The binder covered a largely hydrophobic surface of the Eco57I restriction-modification methylase domain-containing protein from Brachyspira hyodysenteriae, made up of several strands and the helices beside them. All structures and changes in binding described here were computed, and none was confirmed by measurement.

Target sequence: MGERISSVIKKGGFDIIIGNPPYVKEYTDRESFENVKKGNLSKYYQGKMDLWYFFVCFGLDILKENGKLGFIAPNNWITNAGASILRNKVLTDSKILKYIDFGDFRVFLEAGIQTMVFILNKEKN

Starting minibinder, 72 residues: MTEEEKEELLEKMVDILFKMAGLSEKSKKRFLKKMKKYLRETNSIPRVFFHDSKTNKPIFVRTVPDIFEELQ

Computed backbone of the complex, before any changes:
């Protein structure tokens, strides 16, 4: 059976985190965010958030030094008021190695969600 | 962005990340096989994969409760 996350963290952390995390704005699912406020990730909560912000913050915590995180995610975290903790976390615990911002790419027509791909290296700054 | 386009990007990111992390082509191919199997068995759901080179067994996370359960 696969190991629990906690066991890998005790052994130094993960090498790679990769994916397309869930995009859930707080105003559409307040109950999920109430659970976050009661748990170990509450330090990353600030309101007006999207759920995937926690995947980045948590991912950086569980990566080993020089581990890599690569996500497909909305690009609005660059300017969103609810993403200031996320931005600070990225700046203090990582460097952005690569990104591709798809901008205003409306040919997909899915609620106008503008996406990017970014790759982070876990490192203290 | 379509689900097919997201899957293609995920595969390209795996190639880049394994090279950047200095992980072998064998481990990358094993990871890709498992990731593709998982994506094929689920229909569209956002997915995050954690890789540990010591075990070579990815952990798949679909929702926030899975993450919070692991922390409690």

The binder's first helix lay across target I16, I18, I72 and V117. Its first strand paired, backbone to backbone, with the target segment from D15 to N20, and its third helix rested against target L41, F55 and F58. Each round made substitutions in the reference, meaning the best design so far.

## Round 1: F31 and T55

F31->Y changed a second-helix residue resting on target I18, and T55->I a loop residue grazing target E3. Against the reference, the prediction was far worse. Y31 had no steady contact, I55 only brushed target V8, and the pose shifted. The added hydroxyl may have suited the hydrophobic packing poorly, but neither substitution was tested alone.

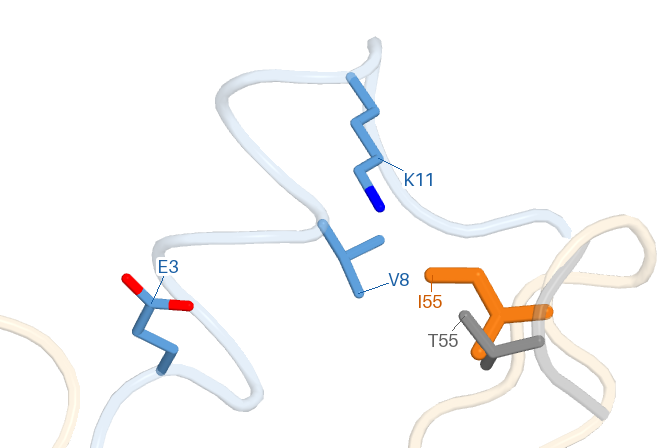
T55->I near target E3, V8 and K11, with the old side chain gray, the new one orange and the target residues blue. In every panel, a dashed line is a polar contact in that particular model; some don't hold up in repeat predictions, and the text doesn't count them.

## Round 2: E5, K6 and P46

E5->W and K6->N in the first helix came with P46->L in a loop. E5 had no steady contact, K6 grazed target N20 and I72, and P46 sat on target P22. With these substitutions, the predicted association seemed to deteriorate sharply. W5 reached target V107 and L109, N6 hydrogen-bonded to target N20, and L46 leaned on that same asparagine. These contacts did not explain the loss.

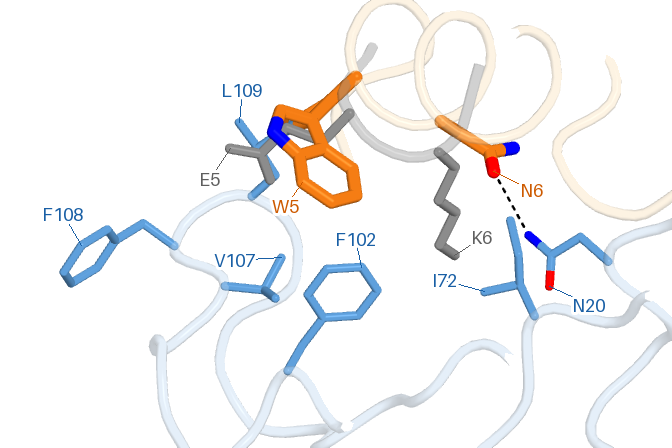
E5->W and K6->N with target N20, I72, V107 and L109.

## Round 3: F50 and L71

F50->Y altered a strand residue surrounded by target I5, F14, I17, F58 and I62, while L71->I altered a third-helix residue against target L41 and F58. In models of the complex, the variant bound far less favorably than the reference. Y50 lacked the contact with target F58, and I71 lost a backbone hydrogen bond to target N40. Either the hydroxyl or beta-branching in the helix could have been responsible.

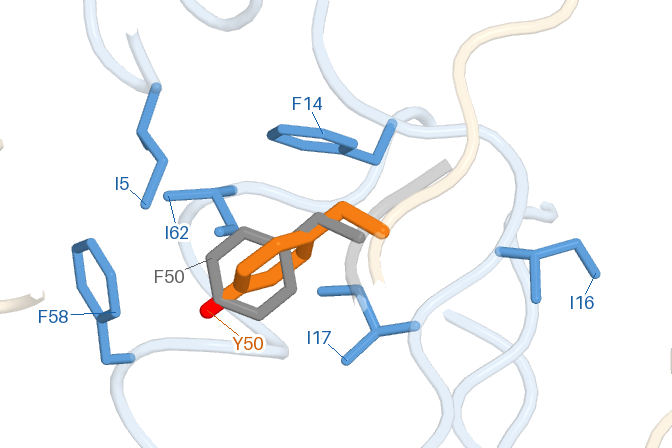
F50->Y among target I5, F14, I17, F58 and I62.

## Round 4: M13

M13->F replaced a first-helix methionine nestled among target I18, G70, F71, I72 and V117. The computed result was much worse than the reference. The binder could no longer be placed reliably, which suggested that a rigid ring did not fit where the flexible chain had.

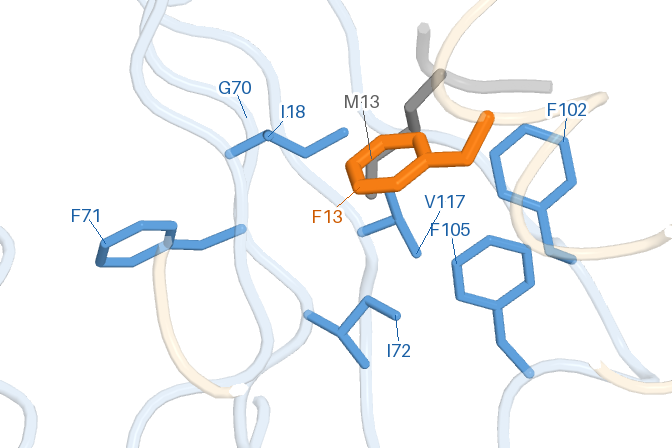
M13->F with target I18, G70, F71, I72 and V117.

## Round 5: R62

R62->H changed a loop residue that just reached target P22. With histidine there, the modelled association seemed to weaken. H62 made no steady contact, but losing so marginal an interaction hardly explained the result.

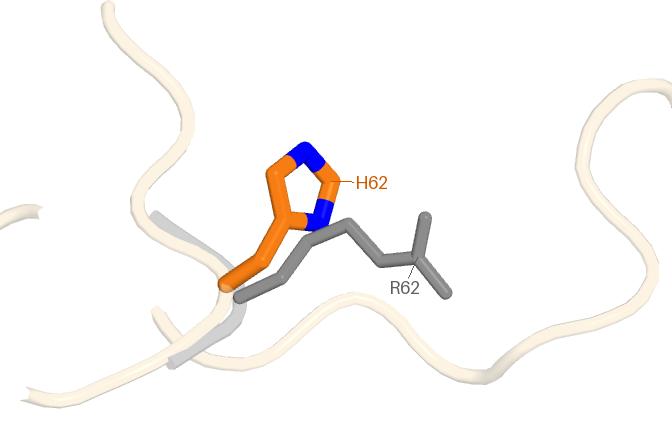
R62->H, with no target residue near enough to be drawn.

## Round 6: F18

F18->M replaced a first-helix ring lying on target I16. The variant was predicted to bind far less favorably than the reference. M18 still touched target I16, but binder L23 no longer did, so the ring may have helped organize the neighboring packing.

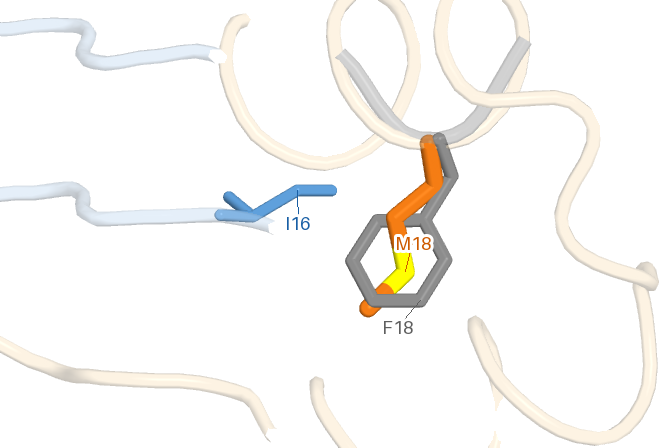
F18->M beside target I16.

## Round 7: K6 and V14

K6->Q and V14->Q both fell in the first helix, where K6 skimmed target N20 and I72 and V14 met target I18. The prediction came out far below the reference, and no dependable pose emerged. Putting a polar amide against target I18 was a plausible cause, though it was not isolated.

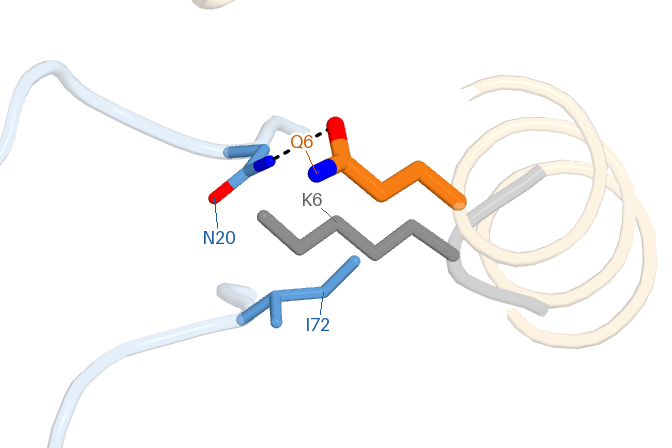
K6->Q near target N20 and I72.

## Round 8: M13, I67 and E70

M13->N, I67->L and E70->G came together. M13 occupied the patch around target F71, I67 touched target F55 and F58, and E70 formed a salt bridge with target R4 and a hydrogen bond to the backbone of target I5. With all three, the computed association seemed to deteriorate greatly. The pose was uncertain; lost hydrophobic packing at position 13 or a helix loosened by glycine could have contributed.

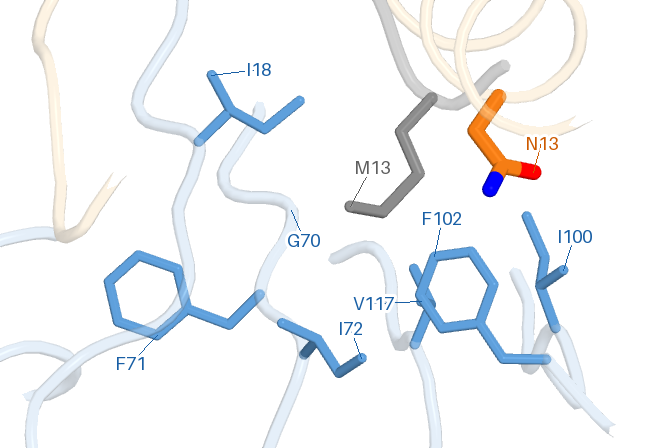
M13->N with target I18, F71, I72 and V117.

## Round 9: M13, R47 and E70

M13->F was combined with R47->Q and E70->M. R47 paired through its backbone with target N20, while M13 and E70 had the contacts just described. In the modelled complex, binding was much less favorable than for the reference, and the placement was unreliable. M13->F had done this alone, so little could be learned about the other two.

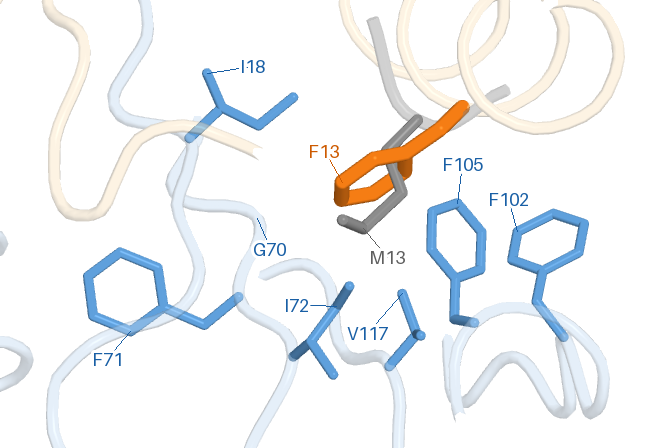
M13->F with target I18, F71, I72, F102 and F105.

## Round 10: P46

P46->N replaced the proline just before the first strand, which rested on target P22. The prediction was better than the reference, and the substitution was carried forward. N46 kept that contact and hydrogen-bonded to target N20, as did the backbone of binder I45. An amide probably suited this polar spot, offering a bond that neither proline nor the earlier leucine side chain could make.

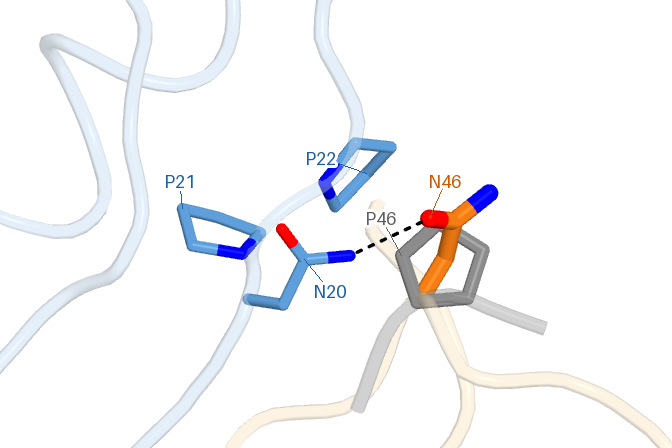
P46->N beside target N20, P21 and P22.

## Round 11: F50 and P65

F50->E changed the ring now lying against target F14, I17 and I62, and P65->I a third-helix residue grazing target S32. With this pair, the predicted association seemed to fall off steeply. No trustworthy pose was found. Burying a carboxylate among hydrophobic residues was the likelier problem, although the effects were not separated.

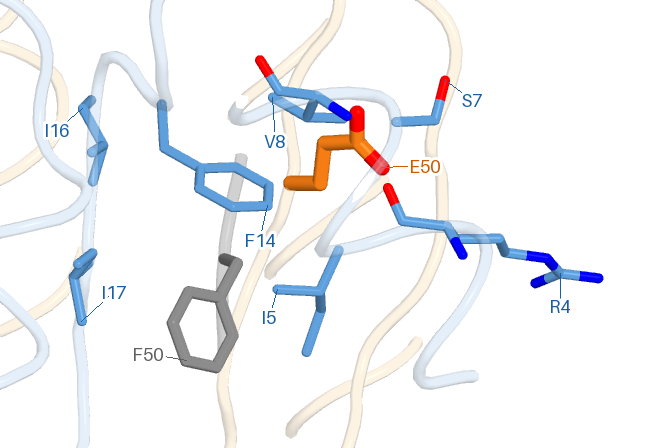
F50->E, with the variant laid onto the earlier pose, near target I5, V8, F14 and I17.

## Round 12: M13, F18 and F68

M13->L and F18->L altered first-helix contacts around target F71 and I16, and F68->H a third-helix contact with target V36, L41, L51 and F54. The variant bound far less favorably than the reference in the models. L13 traded target G70 and I72 for I119, L18 kept target I16, and H68 had no steady contact. Poorer hydrophobic packing in both helices may have added up.

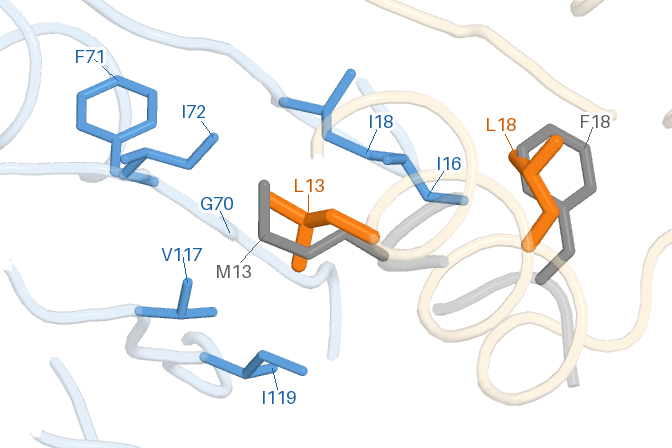
M13->L and F18->L with target I16, I18, F71, V117 and I119.

## Round 13: F49, D52 and L71

This round combined F49->Y, D52->N and L71->Y. F49 paired with the backbone of target I18, the loop residue D52 touched target V8 and F14, and L71 met target L41 and F58. The computed outcome was worse than the reference. Those contacts survived, and Y71 also reached target I9 and N40, leaving the decline unexplained.

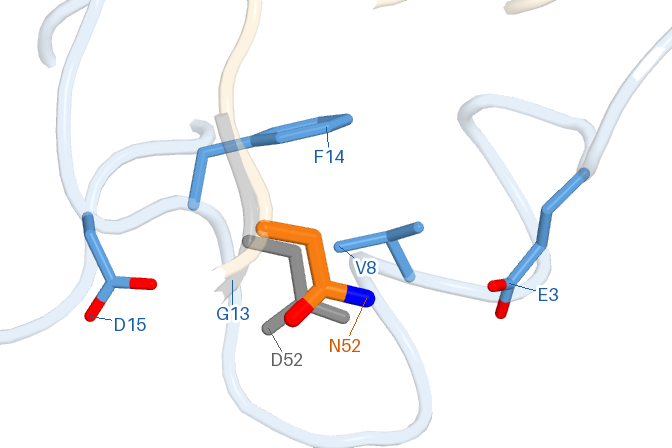
D52->N near target V8, F14 and D15.

## Round 14: L23, D52 and E70

D52->N was tried with L23->F and E70->Q. D52 lay on target V8 and F14, the loop residue L23 brushed target D15 and I16, and E70 now hydrogen-bonded to the backbone of target G2. With these substitutions, the predicted association seemed to improve, and all three were kept.

F23 settled onto target D15 and I16, N52 retained its contacts, and Q70 hydrogen-bonded to target I5 and S6. Removing a negative charge near target D15 may have helped, as may the new bonds, but this round could not apportion the credit.

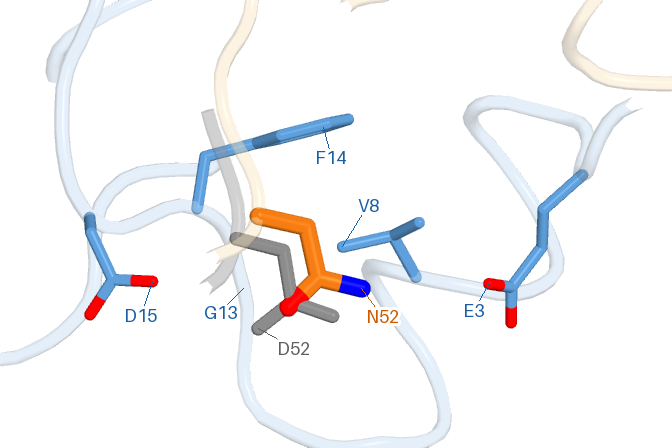
D52->N with target E3, V8, G13, F14 and D15.

## Round 15: L17, F50 and H51

L17->A shortened a first-helix residue touching target I16, I18, K68 and I119. It came with F50->Y, against target F14, I17 and I62, and H51->Y, where the strand paired with target D15 and I16. The modelled variant bound about as favorably as the reference, which stayed. A17 kept only target I16, Y50 added target I5, and Y51 preserved the pairing. Gains and losses may have cancelled, and tyrosine at position 50 appeared tolerable in this setting.

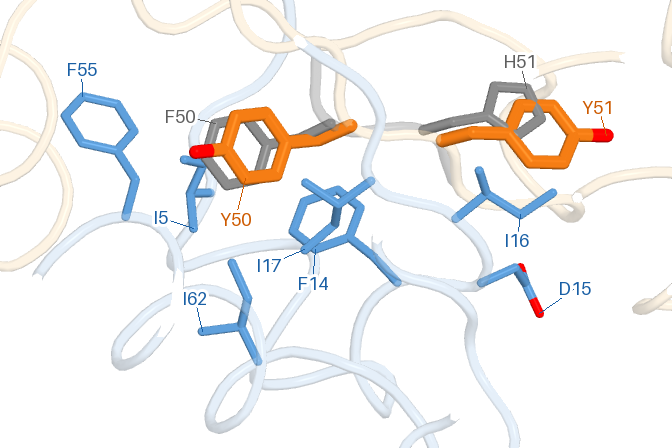
F50->Y and H51->Y with target I5, F14, D15, I16 and I17.

## Round 16: V61

V61->E changed a second-strand residue in light contact with target I5 and F55. The prediction was worse than the reference. E61 lay against target I5, while binder M20 and F31 lost contacts elsewhere. A charge beside hydrophobic residues, or the loss of strand-favoring valine, may have unsettled the fit.

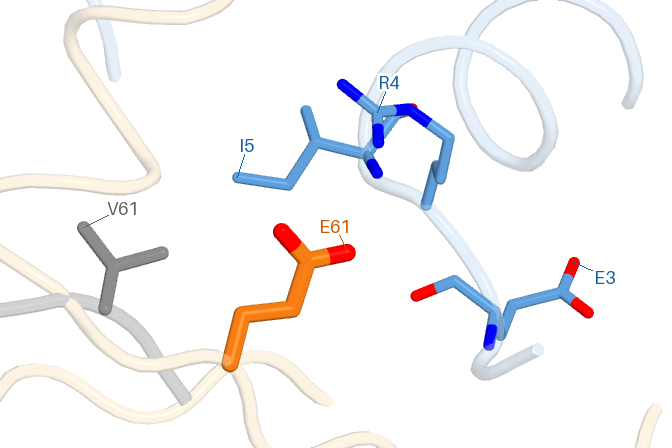
V61->E near target E3, R4 and I5, with the old binder laid onto the new pose.

## Round 17: T63

T63->W enlarged a loop residue that skimmed target S32 and F55. With tryptophan, the computed association seemed to deteriorate markedly. W63 reached target P22, V24, S32 and L51, but binder V64 lost target F54 and F55. The bulky ring probably made room for itself at its neighbor's expense.

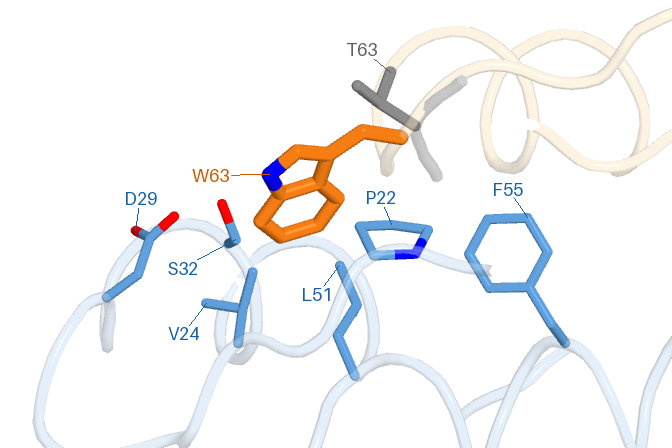
T63->W among target P22, V24, S32, L51 and F55.

## Round 18: H51 and F68

H51->Y, at the pairing with target D15 and I16, was joined by F68->L, whose ring now touched target N35 and L41. In models of the complex, the variant bound more favorably than the reference and replaced it. Both residues kept their contacts, while binder T63 gained a hydrogen bond to target S32 and binder I67 reached target F54. Leucine may have let the third helix seat better, or tyrosine may have steadied the strand; neither was tested alone.

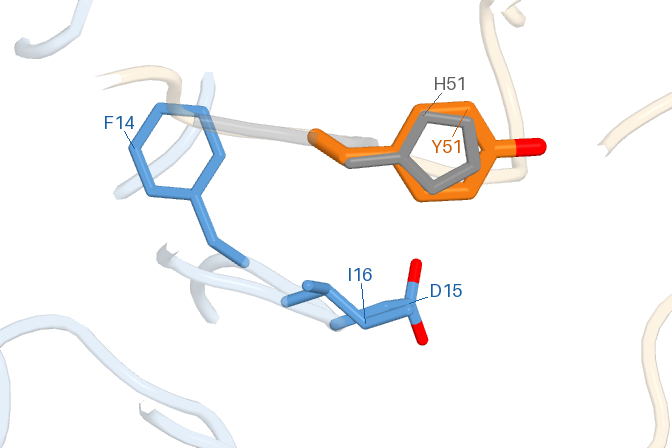
H51->Y beside target F14, D15 and I16.

## Round 19: F23

F23->L restored the original loop residue in place of a ring resting on target D15 and I16. The prediction was about equivalent, and the reference kept F23. L23 still touched target I16, suggesting that the ring was dispensable and that the gain in round 14 owed more to the other substitutions.

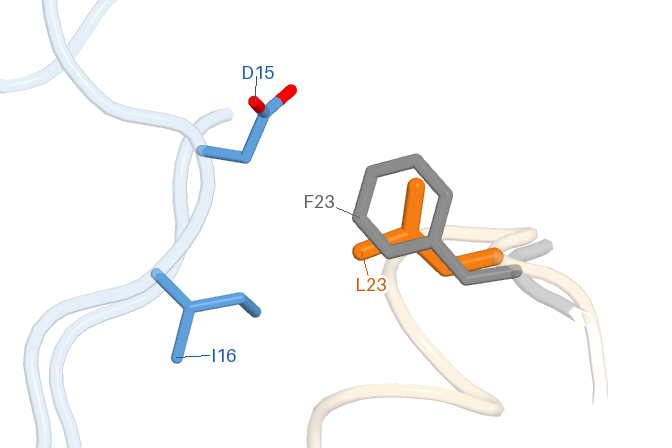
F23->L beside target D15 and I16.

## The final design and what the target wants

The best design was that of round 18, carrying L23->F, P46->N, H51->Y, D52->N, F68->L and E70->Q. It was predicted to be far better than the start, and its interface was modelled with confidence.

Final sequence: MTEEEKEELLEKMVDILFKMAGFSEKSKKRFLKKMKKYLRETNSINRVFFYNSKTNKPIFVRTVPDILEQLQ

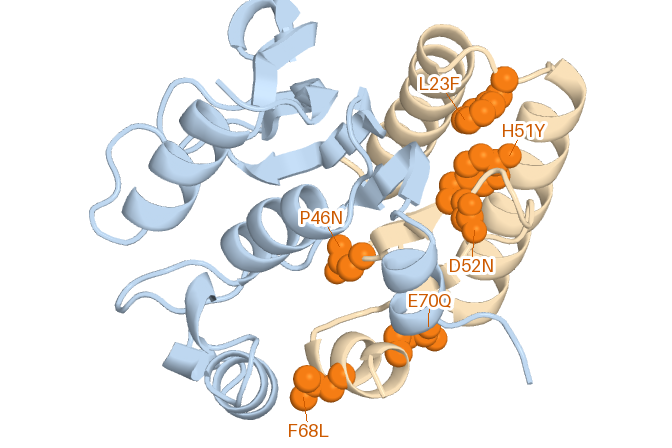
The final complex, with the target pale blue, the binder pale orange and the side chains that differ from the start as orange spheres.

The predictions favored a hydrophobic first-helix face, with L9, L10, M13, V14, L17 and F18 covering the target's strands, and particularly flexible methionine at 13 and an aromatic ring at 18. Binder R47, F49 and Y51 supplied the backbone pairing, with nonpolar V48 and F50 packed alongside. In the third helix, aliphatic V64, I67, L68 and L71 covered the target's helical side.

At the margins, the predictions favored neutral amides. The clearest case was binder N46 beside target N20, while N52 near target D15 and Q70 at target I5 and S6 were supported only in combination, as were binder Y51 and L68. Binder position 23 accepted leucine or phenylalanine.

Single substitutions in the binder argued against phenylalanine at 13, methionine at 18, glutamate at 61, histidine at 62 and tryptophan at 63. Combined ones suggested, less firmly, avoiding strongly polar side chains at 13, 14, 50 and 68. Extra contacts alone did not ensure better predicted binding, especially where existing packing was lost.